# Fitting a minibinder to a DUF433 domain-containing protein

The site on this DUF433 domain-containing protein from Chloroflexota poses a mixed chemical problem. Its helices expose aromatic and aliphatic side chains among arginines and lysines, while its loops offer polar backbone groups. A binder has to cover the greasy surfaces without burying polar atoms that have no partner.

Target sequence: MTVAVRTTKTQHRHIVKRRAARRVIAEIKGTGIDVWAVVGYHRLGKSAEDIQTIFPHLSLAQIYDALSYYYDHPAEIDAILARQEMTAENARDLQTRVNAVLADRKRLGKSESKTRAAELRQLLNQ

Starting minibinder, 94 residues: GETFKSFAKFVDFKSLFEFVVFVKALIDFAKEKIKKHPKKAEFAESILKVLKQLKKLLQKLTSYDDVDEILEKLEMLNDLMNEFEEEIEEEEEE

Folding the sequences together gives this model.
């Protein structure tokens, strides 16, 4: 029998908490988006509408509820975000590396693409 | 590749949290793509394995040193999704 991740309600209608690896994580119920993610963009100066563009399945009510939770619990959320800070050098390096991974790598043929995928399937089955 | 072209506008990371959000968005996109094409489920198995591995790596992420494995899995995901897109295109030629 699979055990579902149990959540608990909060005083914020759209916000529930789950336990993960000895931590309690506030999330927007049923969306797969954690409150810290919404707050991260908020702290960068993004509007609720901007955040909705980033997470198009969220309603404005859900976004504002996550922000309301944050302002009731800033230390909880700020601690999560603080663990994720990078130096400017690392941020530039990460951007370069992600762009390289996502760049059009000029795959030239269907045959070559299928061969690469087969190699990956073999690796993933080890 | 073409599969993740729409995500280029989000590659402007100043912190790991933005990278985590970005990877979660790629995971959701890949899941949605698979869900829309149930006739190609046989090609989805390896993609789902990579997505599970990515989720676990994100849970363990504590510093910049931890991104190497995530980037390796993203490259694998991109390659597998490109094949999946090609299979979808063959299906749609009917």
């Amino acid at each position: 029998m699979t055990v579902a991740v149990r959540t608990t309600k909060t005083q914020h209608r759209h916000i529930v908490k789950r336990r993960a690896a000895r931590r309690v994580i506030a999330e927007i119920k049923g969306t797969g988006i954690d409150v810290w993610a919404v707050v991260g963009y908020h702290r960068l100066g993004k509007s609720a509408e901007d955040i909705q563009t980033i997470f198009p399945h969220l309603s404005l009510a859900q976004i504002y509820d996550a922000l309301s939770y944050y302002y009731d619990h800033p230390a909880e959320i700020d601690a999560i975000l603080a663990r994720q800070e990078m130096t400017a050098e690392n941020a530039r390096d990460l951007q370069t590396r992600v762009n390289a991974v996502l760049a059009d790598r000029k795959r030239l043929g269907k045959s070559e693409s299928k061969t690469r995928a087969a190699e990956l399937r073999q690796l993933l089955n080890q | 590749g073409e599969t993740f072209k729409s995500f280029a506008k989000f590659v402007d990371f100043k912190s790991l949290f933005e990278f985590v959000v970005f990877v979660k968005a790629l995971i959701d996109f890949a899941k949605e793509k698979i869900k829309k094409h149930p006739k190609k489920a046989e090609f989805a198995e390896s993609i789902l394995k990579v997505l599970k591995q990515l989720k676990k790596l994100l849970q363990k992420l504590t510093s910049y040193d931890d991104v190497d494995e995530i980037l390796e899995k993203l490259e694998m995901l991109n390659d597998l999704m490109n094949e999946f897109e090609e299979e979808i295109e063959e299906e749609e030629e009917e």

Every complex described here is a model, and every binding outcome is predicted from it rather than measured. Each mutant is built on the best design so far, called the reference, and compared with it. Substitutions are always in the binder, and target residues are labelled as such.

## The loop before helix 4 and the surrounding helices

L61N gives a large predicted gain. The original leucine, in the loop before binder helix 4, has no steady contact. Asparagine hydrogen-bonds to the backbone of target G32 and D34 and rests against target I33, D34 and W36. Its short amide can both donate and accept hydrogen bonds, which probably suits this exposed backbone. L61N becomes the reference.

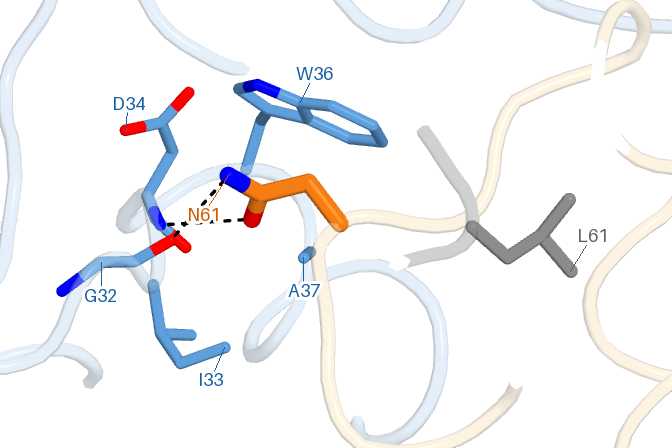
L61N beside target G32, I33, D34 and W36, with the old side chain gray, the new one orange and target residues blue. Dashes in these pictures mark polar contacts in a single prediction; a bond that most other predictions lack is treated as absent in the text.

K5L/E87L ranks far lower than the reference. K5 in binder helix 1 forms a salt bridge with target D104, and E87 in helix 4 forms one with target K114. Both bridges go: L5 settles against target L102, and L87 finds no lasting partner. Losing complementary charges is a plausible cost, though neither substitution is isolated.

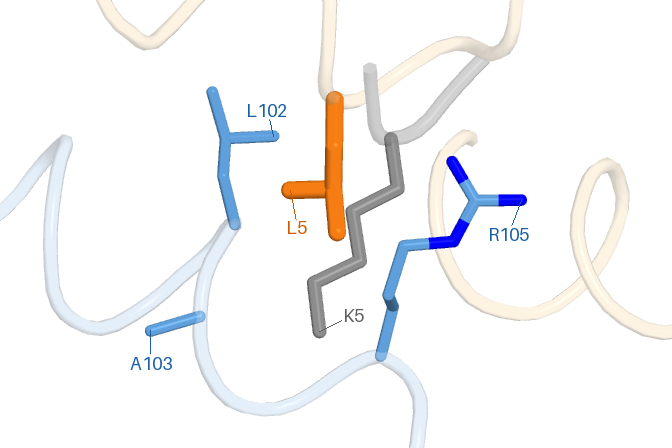
K5L near target L102, A103 and R105.

F19L/N61L is far inferior by the score. F19 in binder helix 2 spans target L94 and V98, whereas the smaller leucine reaches only the first. Restoring leucine at 61 removes the backbone hydrogen bonds and leaves only glancing contact with target W36 and Q84. That reversal could explain the loss alone, so the cost of F19L is unclear.

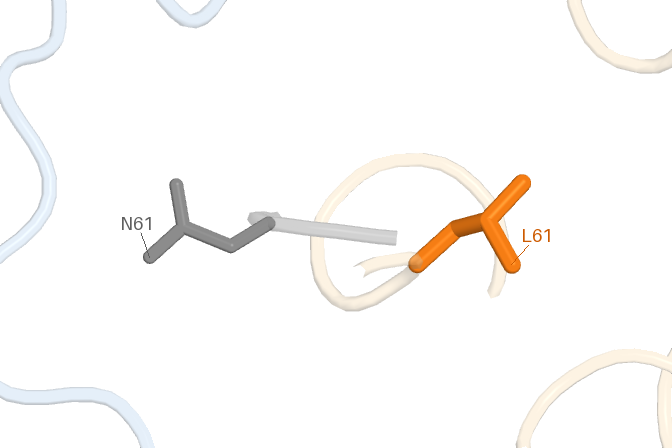
N61L, with no target residue close enough to be drawn.

With L71Y/D79E, predicted affinity is much lower. Both positions lie in binder helix 4, where L71 sits against target R97, V98 and V101, and D79 forms salt bridges with target R105 and R116. The mutant cannot be placed reliably, so its contacts are unknown. A bulkier ring or a longer acid might disturb the fit, but that is conjecture.

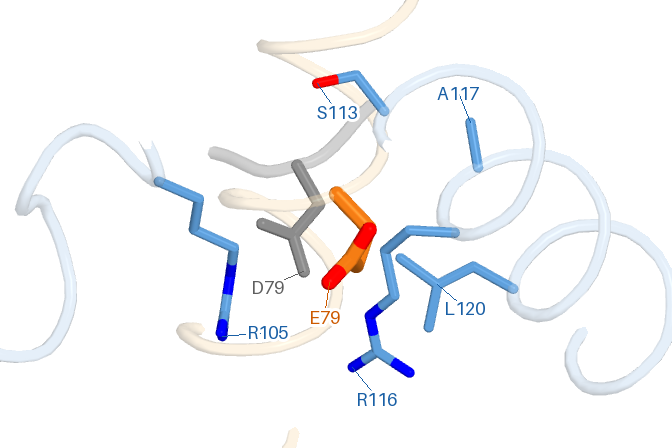
D79E overlaid on the reference pose, near target R105, R116 and L120.

F22M brings a large predicted loss. The phenylalanine in binder helix 2 lies against target L102, while methionine meets target V98 instead. Since both side chains are hydrophobic, the result suggests that the ring's shape and rigidity matter here.

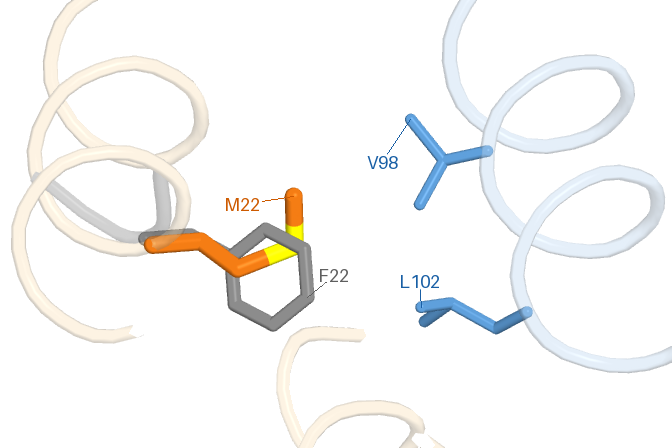
F22M with target V98 and L102.

K5Q is much less likely to bind, by the model. Glutamine still touches target D104 but, being neutral, cannot keep the salt bridge. Elsewhere, binder N61 loses its hydrogen bond to the backbone of target D34. The cost may therefore combine a missing charge pair with a shift in how the binder sits.

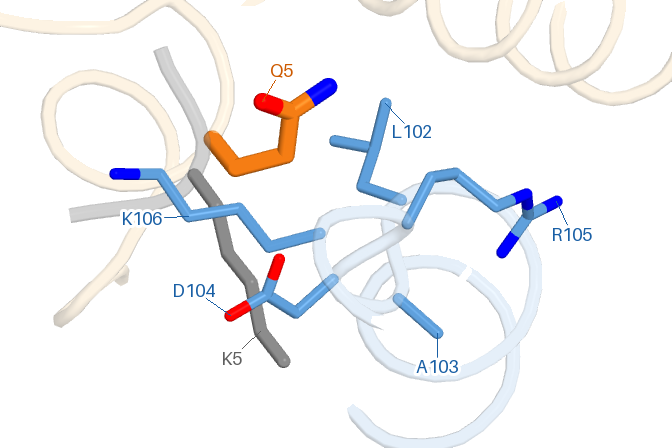
K5Q beside target A103, D104 and R105.

## The aromatic patch and the polar contacts

F17Y/E86W ranks far lower. F17 in binder helix 2 nestles among target W36, A37, G40, Y41, L44 and L81, while E86 in helix 4 touches target K110. No dependable pose emerges for the mutant. A tyrosine hydroxyl may be hard to accommodate in that largely nonpolar patch, but replacing an acid with tryptophan beside a lysine could also contribute.

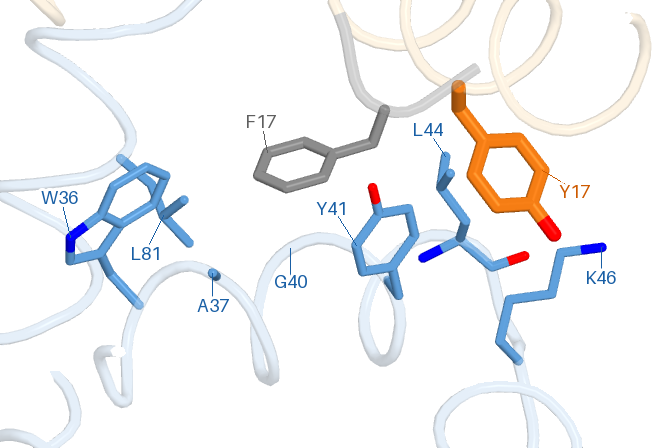
F17Y overlaid on the reference pose, among target W36, Y41, L44 and L81.

D12K/N61S produces a large predicted loss. Binder loop position 12 only grazes target Q95 with either charge. Serine at 61 keeps none of asparagine's steady contacts, perhaps because it is too short to reach the same backbone groups. The contacts point toward N61S as the cause, although the pair does not prove it.

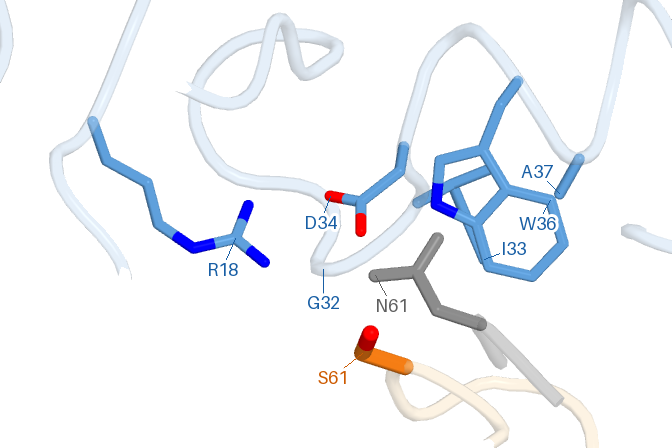
N61S near target G32, I33, D34 and W36.

K5Y/D68E is also far inferior by the score. Tyrosine lies against target A103 and D104 but gives up the lysine's salt bridge. In binder helix 4, glutamate at 68 preserves the bridge to target R97. The clearer chemical change is at position 5, yet the longer acid may carry a cost of its own.

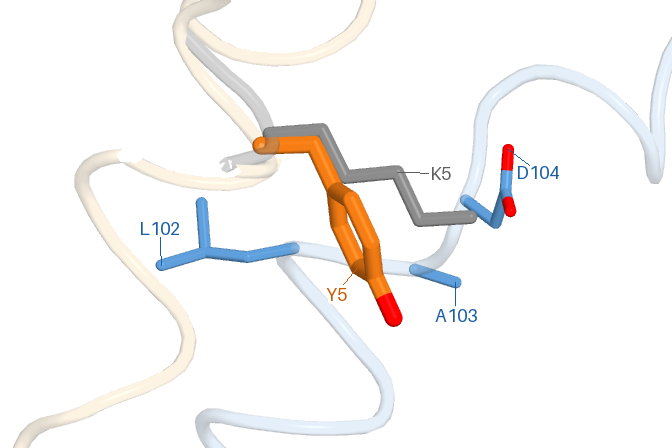
K5Y beside target L102, A103 and D104.

For N61H, predicted affinity is much lower. Histidine loses the hydrogen bonds to target G32 and D34 and contacts a different surface, formed by target R23, I25, I80 and R83. Its ring can also donate and accept hydrogen bonds, so the original site seems to require asparagine's geometry as well as its polarity.

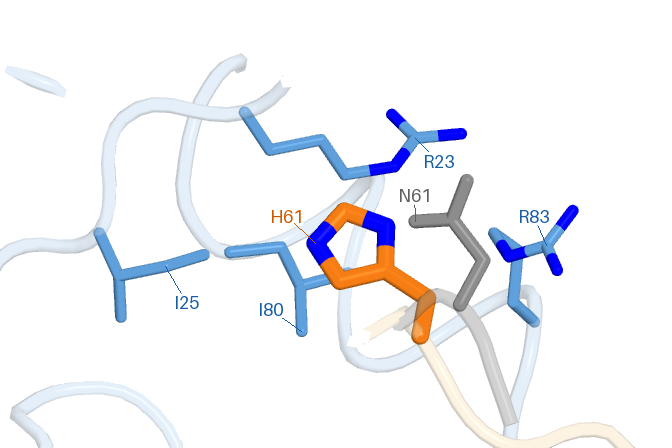
N61H with target R23, I25, I80 and R83.

F17T/Q59Y ranks far below the reference. Threonine still meets target W36, G40 and Y41 but no longer reaches target A37, L44 or L81. Binder loop position 59 leaves target P56 for target R18 and A20, adding hydrogen bonds with target R18 and R19. These additions apparently cannot offset a less filled aromatic patch and the packing that binder N61 also loses.

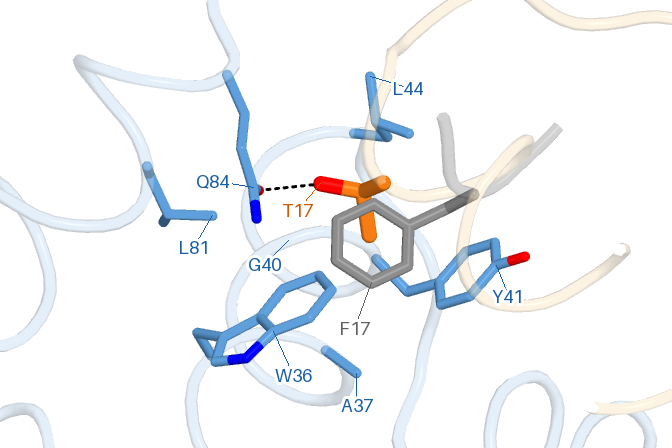
F17T among target W36, G40, Y41 and L44.

N61F makes the design much less likely to bind, by the model. Phenylalanine has no side-chain hydrogen-bonding group and, like the starting leucine, finds no stable contact. Even with target W36 nearby in the reference, hydrophobic bulk appears to be no substitute for the amide's bonds to the target backbone.

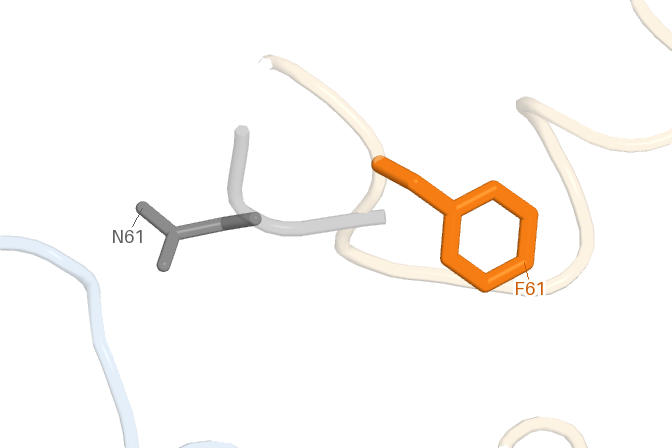
N61F, with no target residue near enough to be shown.

## Helix 2 and the edges of the interface

K5Q/L16Q is superior by the score. L16 in binder helix 2 only brushes target M86, whereas glutamine hydrogen-bonds to the backbone of target Q84 and M86. Position 5 trades its salt bridge with target D104 for contact with target R105. Elsewhere, binder V20 gains target I54, and binder K49 gains target L124.

Because K5Q alone is a large predicted loss on the same reference, the gain can reasonably be assigned to L16Q, probably through its new backbone bonds. L16Q is not tested with lysine at 5. Both substitutions carry forward, joining L61N in the new reference.

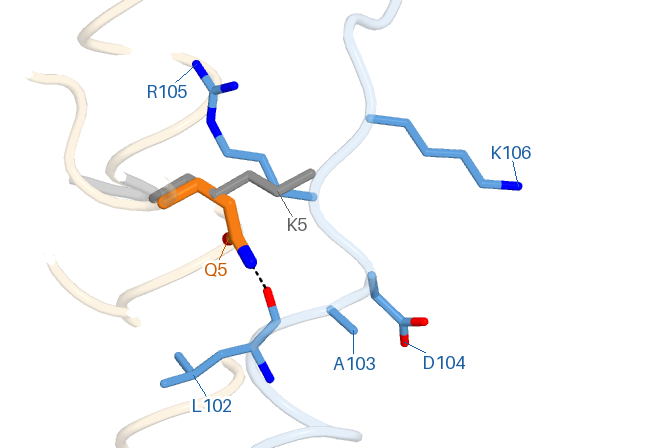
K5Q in the K5Q/L16Q mutant, near target D104, R105 and K106.

F43Q ranks about level with this reference and is not kept. In binder helix 3, both phenylalanine and glutamine only skim target R121. A few contacts shift elsewhere, but the position seems to contribute little in either form. An added amide offers no evident benefit where it finds no partner.

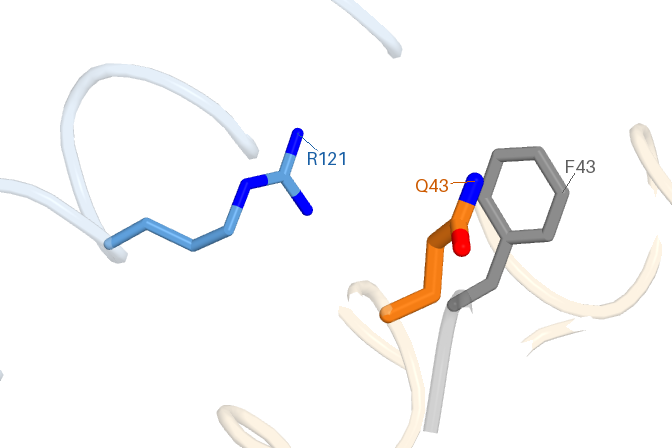
F43Q beside target R121.

K60F gives a large predicted loss. This binder loop lysine has only marginal contact with target I33 and F55, and phenylalanine is similarly marginal at target R23. However, neighbouring binder N61 loses a hydrogen bond to target D34, and binder Q16 loses its bond to target M86. The effect may be indirect, through the shape or placement of the loop.

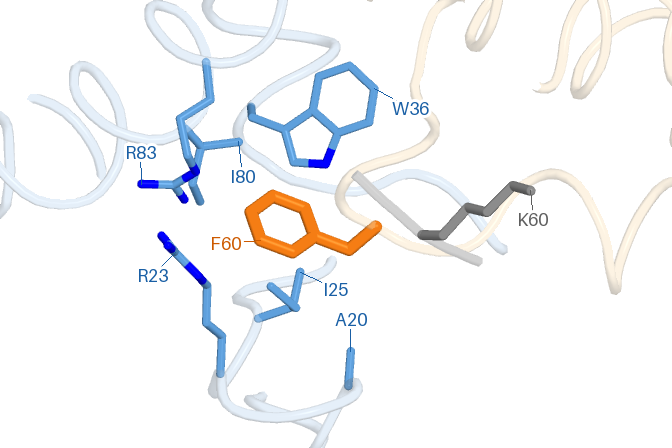
K60F near target R23, I25 and W36.

With A8S/E86D, predicted affinity is far lower. Position 8 in binder helix 1 scarcely reaches target L102 before or after. In helix 4, the shorter aspartate loses glutamate's hydrogen bond to target S113, and binder Q16 and N61 each lose a bond to the target backbone. Reduced reach is one possible cause, but the two substitutions cannot be separated.

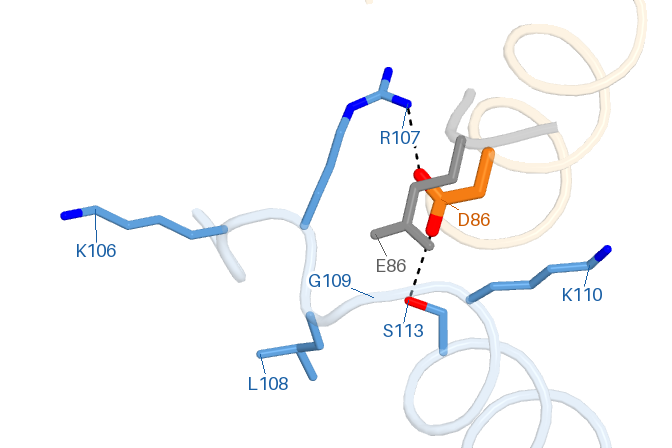
E86D near target R107, K110 and S113.

## The interface as a whole

The best design overall is K5Q/L16Q/L61N, which ranks far higher than the start and has a confidently modelled interface.

Final sequence: GETFQSFAKFVDFKSQFEFVVFVKALIDFAKEKIKKHPKKAEFAESILKVLKQLKKLLQKNTSYDDVDEILEKLEMLNDLMNEFEEEIEEEEEE

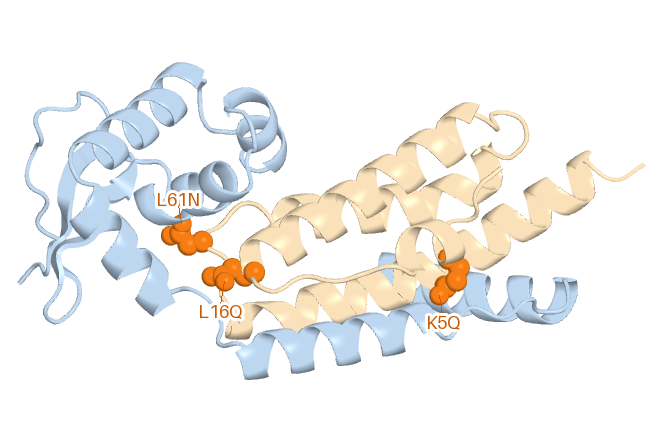
The final complex, with the target pale blue, the binder pale orange and the side chains changed from the start as orange spheres.

The predictions favor amides where the target exposes backbone: asparagine at binder position 61 for target G32 and D34, and glutamine at 16 for target Q84 and M86. The evidence is strongest at 61, where leucine, histidine and phenylalanine each rank far lower, as does serine in a double mutant.

On the nonpolar surfaces, the favored design keeps binder F17 in the patch around target W36 and Y41, with binder F13, F19, F22 and L71 along target L94, V98 and L102. Of these, only F22 is tested alone. Acids on binder helix 4, including D68, D79, E83 and E90, pair with target arginines and lysine, while binder E86 reaches target S113.

By the model, the changes to avoid are replacing N61, putting phenylalanine at neighbouring position 60, exchanging the helix 2 rings for smaller or more flexible side chains, and removing a salt bridge without a compensating gain. Conservative swaps between aspartate and glutamate also deserve caution, since every mutant containing one ranks far lower, although each carries a second substitution.